Student: The target is a GCN5 N-acetyltransferase from Streptomyces, or possibly one domain of it: MIIEPRTVAPGVVLRLATLDDAAGLARAYSENRDHLRPWEPHRAPEFFTAEGQTARLGELTALRREGRMVPWVLDDEREGIVGIVNLSNIVRGAFQSGSLGYWVAARRAGRGLATAAVTAVCRAAADDLGMHRVEAGTVIANAASQRVLEKCGFERFGTARNYLHIDGAWRDHYLFQRILHDREPR

The starting design is a 67-residue minibinder: MRLRYKIEGKKMYFEDENGKRVPPEEYEKYYKKLPPEYVEVFRILSPKSPKFYPLLELFLKQEGYLL

Backbone model:
């Protein structure tokens, strides 16, 4: 299965993550730590190092080879990595669904990059991966993420109380989904 | 090759088919047989990393090398 790089904004390419991205990811997460803290689970200090990202990319590679995960980076020609999009927990059979997670760098927030990236991943999920459905959860207070998902054709279908531990507490989330196609499962 | 993953307290290690502990200096001859992208992880990752043994177990299991 081949997933091709795609330009999603001037000078920004959405492409699969590789082990060569370890240092860039460590830097991008470190530079955006305060921006992400209200919305992302706690990360141990190793997460913010090149060695820690190498280990993580190894785990993601194993999951991708099993068809359970697809990790993307947003690669800016001048700034390097400015965001990520992941499809995770991919399950086939009657479910044909996966979970979307994403972020863009604080300096790029509010400029349409996240919407373009999520739109491109949903297209890849339908066309390249044959998935029926993508779901996503967002902390209730994260209006920006909710707006991105709505612009990308997701519909809210539920509220999950105490869904994830983020920034010192169990946080309520809105749950969203997008149905990509109605073809029968293979 | 077939290895058994062991955990004793906080210590992780592998045993060969005869139940003998694999010495730290011998892990390369096992992981070098994995797909190249997995081998690359262990060129970078320190054996002292808490992720070294769990990742090696994961890759060996995926490739059918665990007992």
């Amino acid at each position: 299965m081949i997933i091709e790089p795609r330009t999603v904004a001037p000078g920004v390419v959405l492409r699969l993550a590789t082990l060569d991205d370890a240092a860039g990811l460590a830097r991008a997460y470190s530079e955006n730590r305060d921006h992400l803290r209200p919305w992302e689970p706690h990360r141990a200090p190793e997460f913010f190092t090149a060695e820690g990202q190498t280990a993580r990319l190894g785990e993601l590679t194993a999951l991708r080879r099993e068809g359970r995960m697809v990790p993307w980076v947003l690669d800016d020609e001048r700034e390097g990595i400015v965001g990520i999009v992941n499809l995770s927990n991919i399950v086939r059979g009657a479910f044909q669904s996966g979970s979307l997670g994403y972020w863009v760098a604080a300096r790029r927030a509010g400029r349409g990059l996240a919407t373009a990236a999520v739109t491109a991943v949903c297209r890849a999920a339908a066309d390249d991966l044959g998935m029926h459905r993508v779901e996503a959860g967002t902390v209730i207070a994260n209006a920006a993420s909710q707006r991105v998902l709505e612009k990308c054709g997701f519909e809210r279908f539920g509220t999950a109380r105490n869904y994830l531990h983020i920034d010192g507490a169990w946080r309520d989330h809105y749950l969203f989904q997008r149905i990509l196609h109605d073809r029968e499962p293979r | 090759m077939r290895l058994r993953y062991k955990i004793e307290g906080k210590k992780m290690y592998f045993e060969d088919e005869n139940g003998k502990r694999v010495p730290p200096e011998e892990y390369e001859k096992y992981y070098k047989k994995l797909p190249p992208e997995y081998v690359e992880v262990f060129r970078i990752l320190s054996p002292k990393s808490p992720k070294f043994y769990p990742l090696l177990e994961l890759f060996l299991k995926q490739e059918g090398y665990l007992l």

Where do they meet?

Tutor: On a helical patch of the target, where L19, T54, A55, G58, T61 and A62 lie among the acidic D20, E46, E51, E59 and E66 and the basic R65. The binder mainly uses its second and third helices. Every structure and binding outcome here is computed, not measured.

Student: Is the variant with Y to F at position 38 predicted to bind worse than the starting design?

Tutor: Yes, worse. In the binder's second helix, Y38 rests against target T61, A62 and R65 and hydrogen-bonds to R65. Phenylalanine lacks the hydroxyl, which may matter in this sequence, but the variant's placement is too uncertain to tell. The start remains the parent sequence, the one we build on.

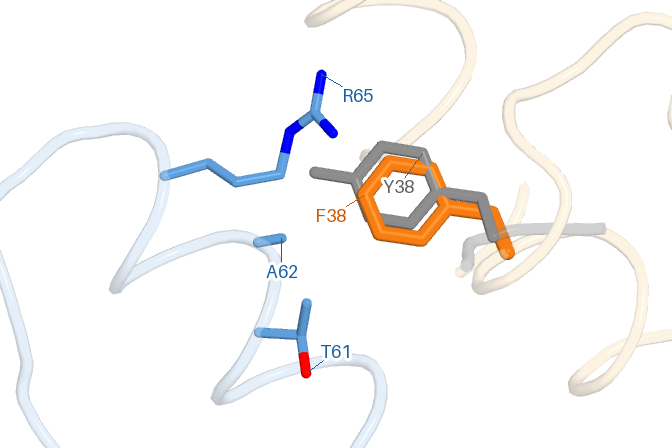
Y to F at position 38 beside target T61, A62 and R65, with the old side chain gray, the new one orange and target residues blue. Dashes in these pictures mark polar contacts in a single prediction; the text goes by what most predictions agree on, which may be fewer bonds.

Student: I to V at position 44 with L to E at position 55: keep or toss?

Tutor: Toss; predicted binding worsens sharply, and no reliable arrangement emerges. Binder I44 touches target T54, and binder L55 covers target A55 and E59. Glutamate would put like charges together there, a plausible cost, though valine may contribute.

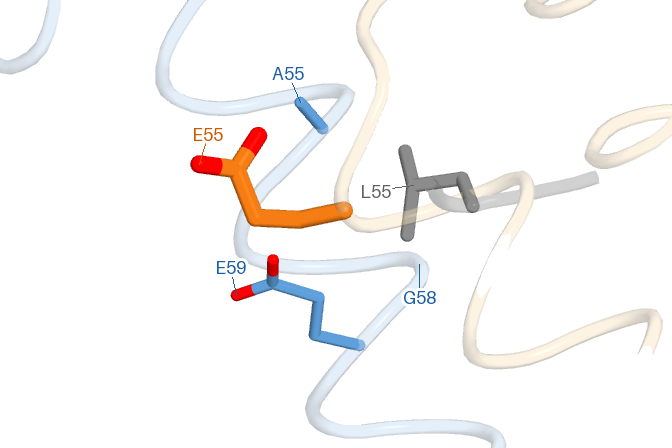
L to E at position 55, overlaid on the parent's pose, with target A55, G58 and E59.

Student: With S to A at position 49, is the binder expected to become less sticky?

Tutor: Yes, much less, with no dependable docking. Binder S49, in a loop, only grazes target E51. So light a contact hardly explains the loss; perhaps the hydroxyl helps shape the loop.

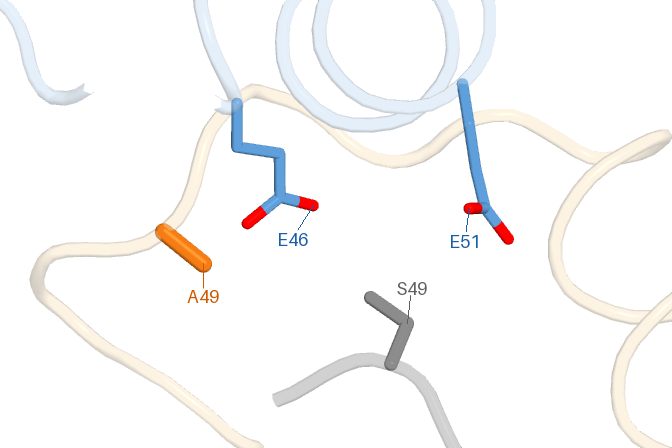
S to A at position 49, overlaid on the parent's pose, with target E46 and E51.

Student: Is the variant with Y to Q at position 38, E to Y at position 40 and L to Y at position 55 predicted to bind worse?

Tutor: Yes, far worse, and its position is unresolved. It removes the ring beside target R65, replaces binder E40 against target L19, and puts a bulkier group over target A55. Any of these could be responsible.

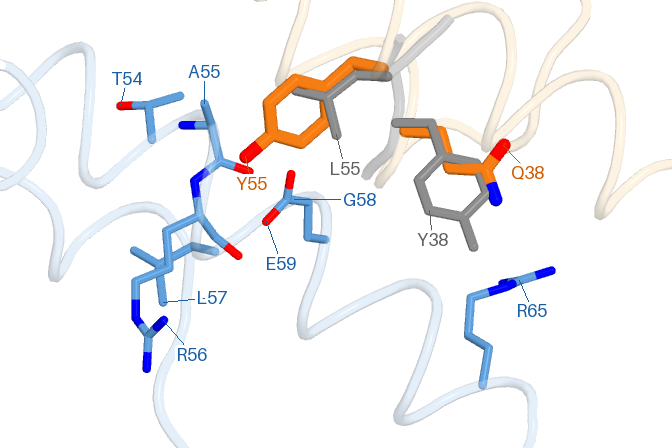
L to Y at position 55 and Y to Q at position 38, overlaid on the parent's pose, with target residues including A55, E59 and R65.

Student: K to F at position 51 with L to I at position 67: keep or toss?

Tutor: Keep; predicted binding improves, making this the parent sequence. Binder K51, in the third helix, touches target A55 and forms a salt bridge with target E59. F51 gives up the bridge but spreads across target E46, E51, G52 and A55. Glycine and alanine leave room for a flat ring, so this is the likelier cause, although it isn't tested alone; binder position 67 makes no lasting contact.

Elsewhere, binder S49 replaces the backbone of binder S46 in hydrogen-bonding to target E51. Binder L45 reaches target T54, and binder E37 gains a salt bridge to target R64.

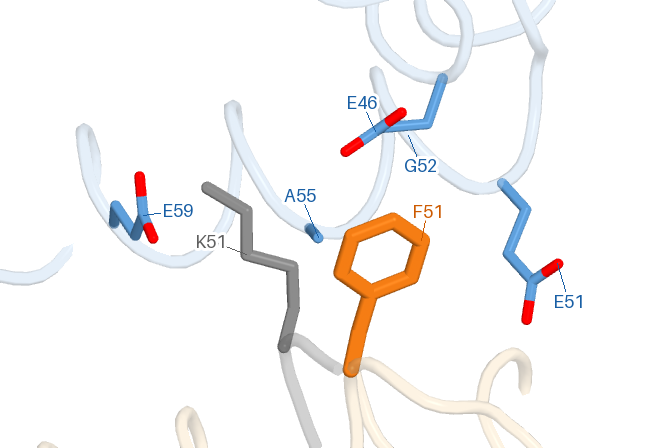
K to F at position 51, with target E46, E51, G52, A55 and E59.

Student: Does P to A at position 35 make the binder less sticky in the prediction?

Tutor: Yes, much less, leaving no trustworthy placement. Binder P35 leans on target R65 just before the second helix. Alanine probably sacrifices both contact surface and the backbone rigidity of proline.

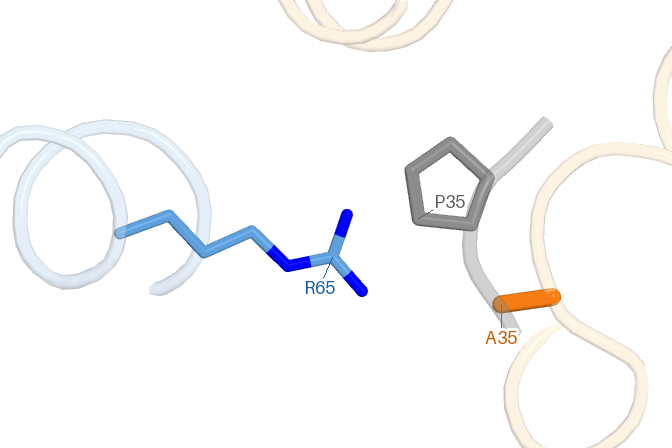
P to A at position 35, with target R65.

Student: Is Q to E at position 62 expected to bind worse than the parent sequence?

Tutor: Yes, far worse. Binder Q62 lies against target A62 and E66, hydrogen-bonding to the backbone of A62 and to E66. Glutamate has a similar shape but cannot donate those bonds, and it sets a negative charge beside E66, which likely explains the drop. The bridge to target R64 also disappears.

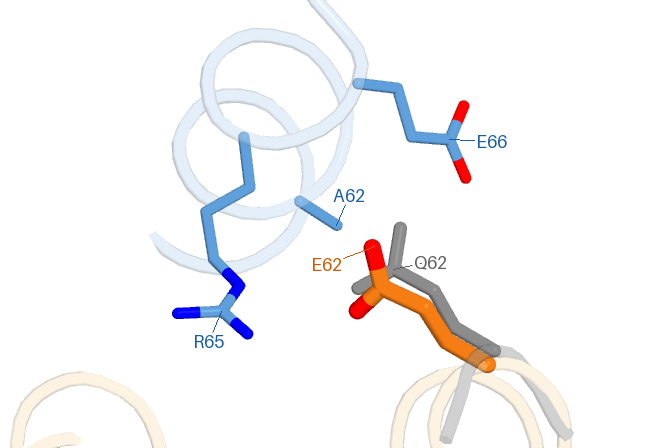
Q to E at position 62, with target A62, R65 and E66.

Student: E to D at position 37, Y to R at position 38 and V to I at position 41: keep or toss?

Tutor: Toss; modelled binding falls steeply and the docking becomes uncertain. Aspartate shortens the reach toward target R64 and R65, arginine brings positive charge near them, and isoleucine adds bulk against target L19. Their effects can't be separated.

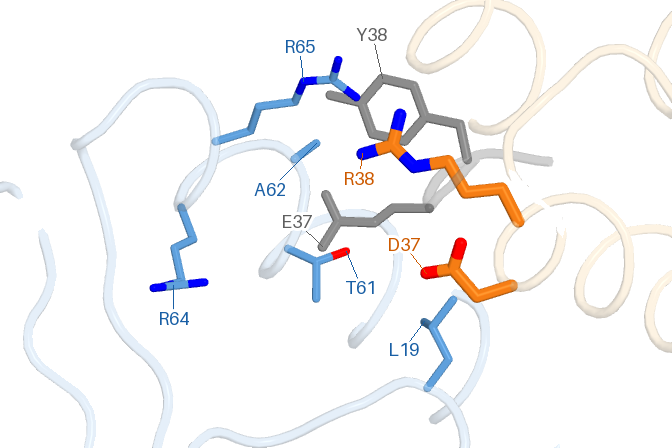
Y to R at position 38 and E to D at position 37, with target L19, T61, A62, R64 and R65.

Student: With P to R at position 50, F to S at position 59 and Q to P at position 62, does predicted stickiness fall?

Tutor: Yes, greatly, and no convincing complex forms. Binder P50 only brushes target E51, but binder F59 covers target G58 and A62, which little serine could hardly do. Proline at 62 removes the hydrogen-bonding amide and may distort the helix. All are possible causes.

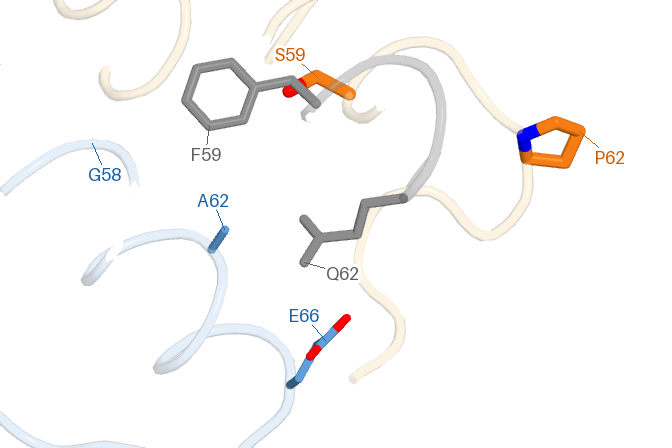
Q to P at position 62 and F to S at position 59, overlaid on the parent's pose, with target G58, A62 and E66.

Student: Is Y to F at position 38 predicted to bind worse than the current parent sequence?

Tutor: No, it's better, and we carry it forward. Binder F38 keeps the contacts with target T61, A62 and R65. In this parent Y38 shows no hydrogen bond to R65, so the hydroxyl may have become dispensable. The same mutation hurts the starting design, so background matters. The contacts don't fully explain the gain, since binder E37 loses its bridge to target R64 and binder Q62 its bond to target E66.

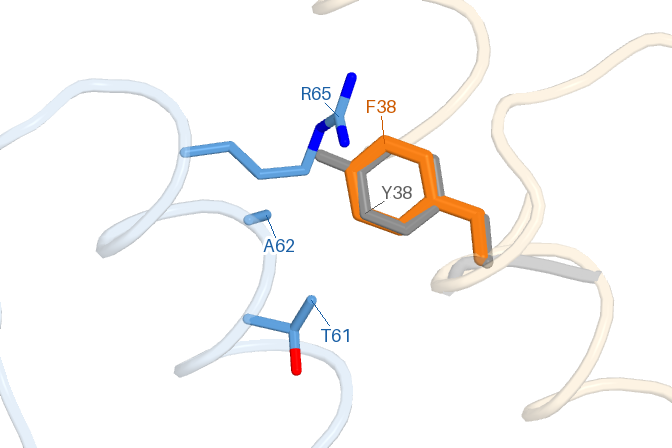
Y to F at position 38, with target T61, A62 and R65.

Student: S to Q at position 46: keep or toss?

Tutor: Toss; predicted binding is far worse, with no settled placement. Binder S46 has no persistent target contact in this parent, so any cause is probably indirect, perhaps the loop's shape.

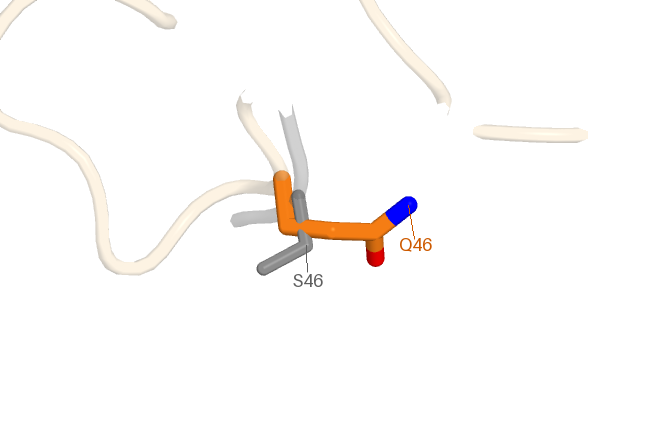
S to Q at position 46, with no target residue close enough to draw.

Student: With I to K at position 7, V to I at position 22 and I to K at position 44, is the binder expected to be less sticky?

Tutor: No, stickier, and this becomes the parent sequence. Binder positions 7 and 22 stay off the target. K44 keeps isoleucine's contact with target T54, reaches target L19 and forms a salt bridge with target D20. Lysine's long hydrocarbon stem and charged tip seem suited to that spot, though the other mutations may help.

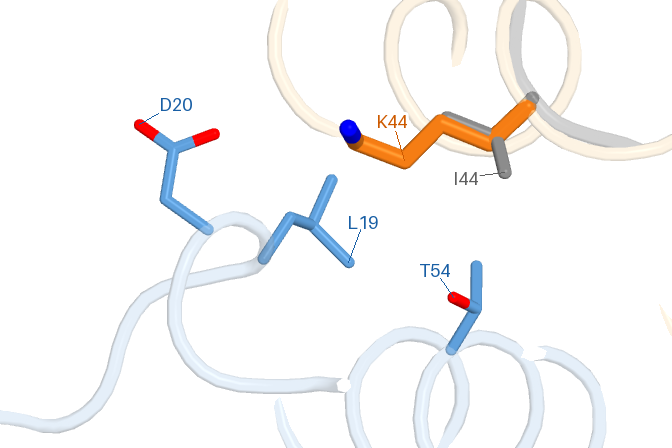
I to K at position 44, with target L19, D20 and T54.

Student: Is the variant with K to A at position 44, L to F at position 45 and F to Q at position 59 predicted to bind worse?

Tutor: Yes, far worse, and it can't be placed reliably. Alanine cannot reach target D20, phenylalanine may crowd the space binder L45 fills against target E51, T54 and A55, and glutamine replaces the ring over target G58 and A62. No single culprit is isolated.

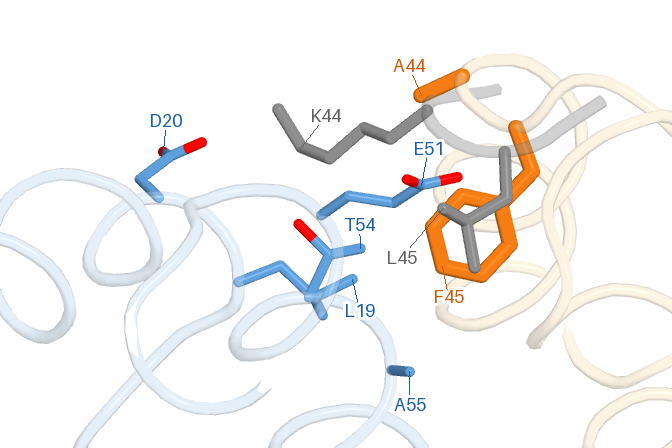
L to F at position 45 and K to A at position 44, overlaid on the parent's pose, with target L19, D20, E51, T54 and A55.

Student: K to S at position 32: keep or toss?

Tutor: Toss; computed binding worsens greatly. Neither residue engages the target from this spot in the binder's first helix, so contacts offer no explanation. Serine might weaken the helix.

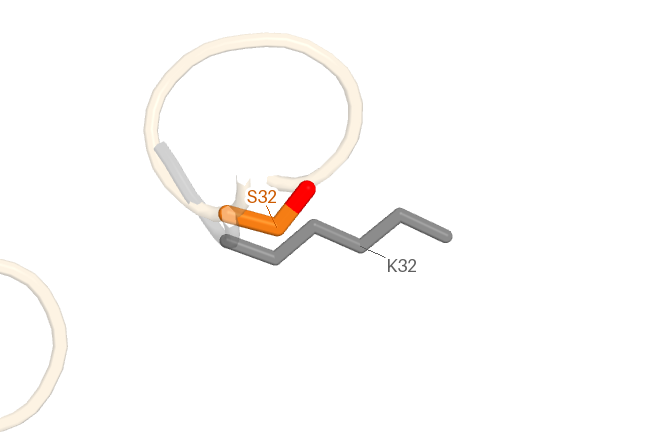
K to S at position 32, with no target residue close enough to draw.

Student: In this parent sequence, does S to Q at position 46 reduce predicted stickiness?

Tutor: Yes, greatly again. Neither side chain holds the target. Binder E40 gains contact with target L19 and binder Q62 regains its bond to target E66, so added contacts don't guarantee improvement, and the loss remains unexplained.

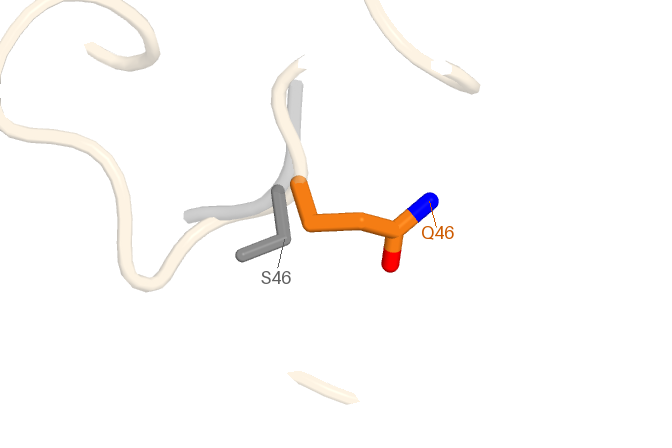
S to Q at position 46, with no target residue within drawing range.

Student: Is the variant with E to V at position 37, F to L at position 38 and F to W at position 51 expected to bind worse?

Tutor: Yes, far worse. Binder V37 still touches target T61 but loses the salt bridge to target R65. Binder L38 and W51 keep their predecessors' partners, while binder L45 loses target A55 and binder Q62 bonds to target E66. The missing bridge is a reasonable suspect, but the altered shapes could matter too.

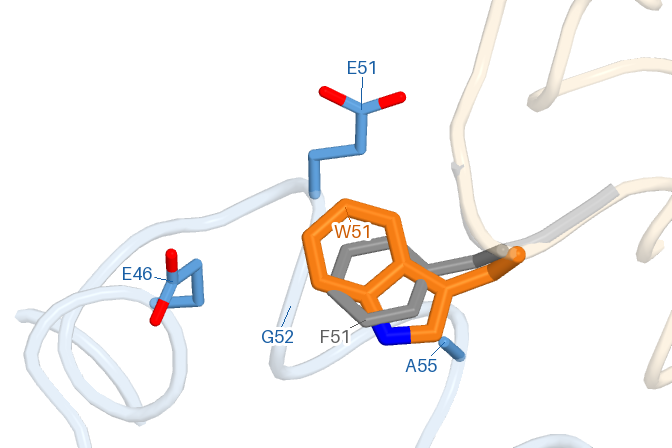
F to W at position 51, with target E46, E51, G52 and A55.

Student: Y to W at position 13: keep or toss?

Tutor: Toss; predicted binding drops sharply. This position, in the binder's second strand, stays clear of the target, and the only contact change is binder Q62 bonding to target E66. The larger ring might disturb the fold, but that is a guess.

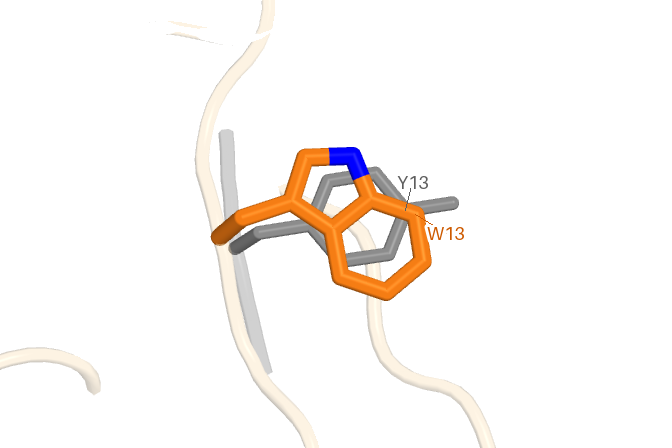
Y to W at position 13, with no target residue close enough to draw.

Student: With F to L at position 42, is the binder modelled as less sticky?

Tutor: No, stickier, so we keep it. Neither residue stays in touch with the target, but neighbors in the binder's second helix adjust: V41 reaches target G58, and E40 meets target L19, despite nearing the like-charged target D20. Binder L45 loses target E51. The smaller side chain may let the helix settle differently.

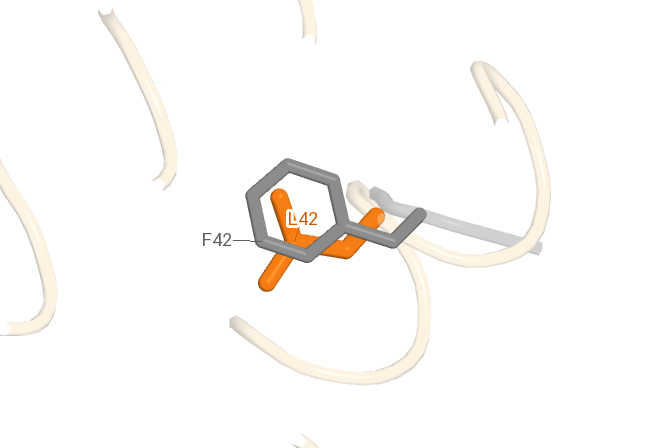
F to L at position 42, with no target residue close enough to draw.

Student: Which design comes out best overall?

Tutor: That last variant, predicted to bind far better than the start, with a confidently modelled interface. It carries K7, I22, F38, L42, K44, F51 and I67: MRLRYKKEGKKMYFEDENGKRIPPEEYEKYYKKLPPEFVEVLRKLSPKSPFFYPLLELFLKQEGYLI

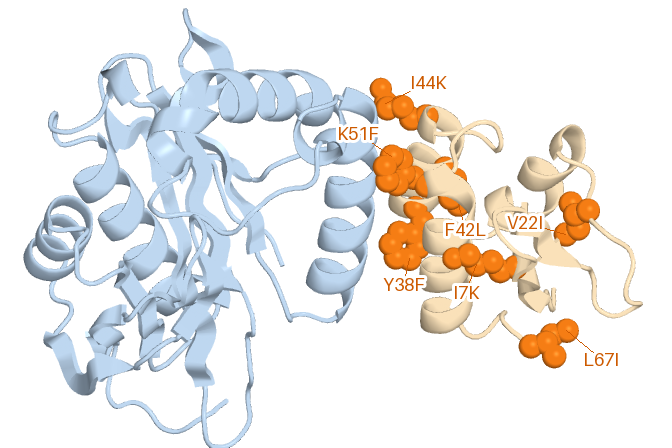
The final complex, with the target pale blue, the binder pale orange and side chains that differ from the start as orange spheres.

Student: So what does this target want from a binder?

Tutor: The predictions favor nonpolar cover for its small helical residues: binder F51 over target G52 and A55, binder L45 and L55 around target A55, and binder F38, L58 and F59 around target A62. Binder V41 and K44 meet target L19, though the bridge from K44 to target D20 is absent from the final model.

Around the edges, they favor binder P35 against target R65, acids at binder 37 and 63 pairing with that arginine, binder S49 bonding to target E51, and a neutral hydrogen-bond donor, glutamine, at binder 62. They argue against an acid at 62 and, less certainly, at 55, and against trimming P35 or S49 to alanine. Binder positions 13, 32, 42 and 46 matter without lasting target contact, and position 38 shows that a mutation's predicted effect can reverse with the surrounding sequence.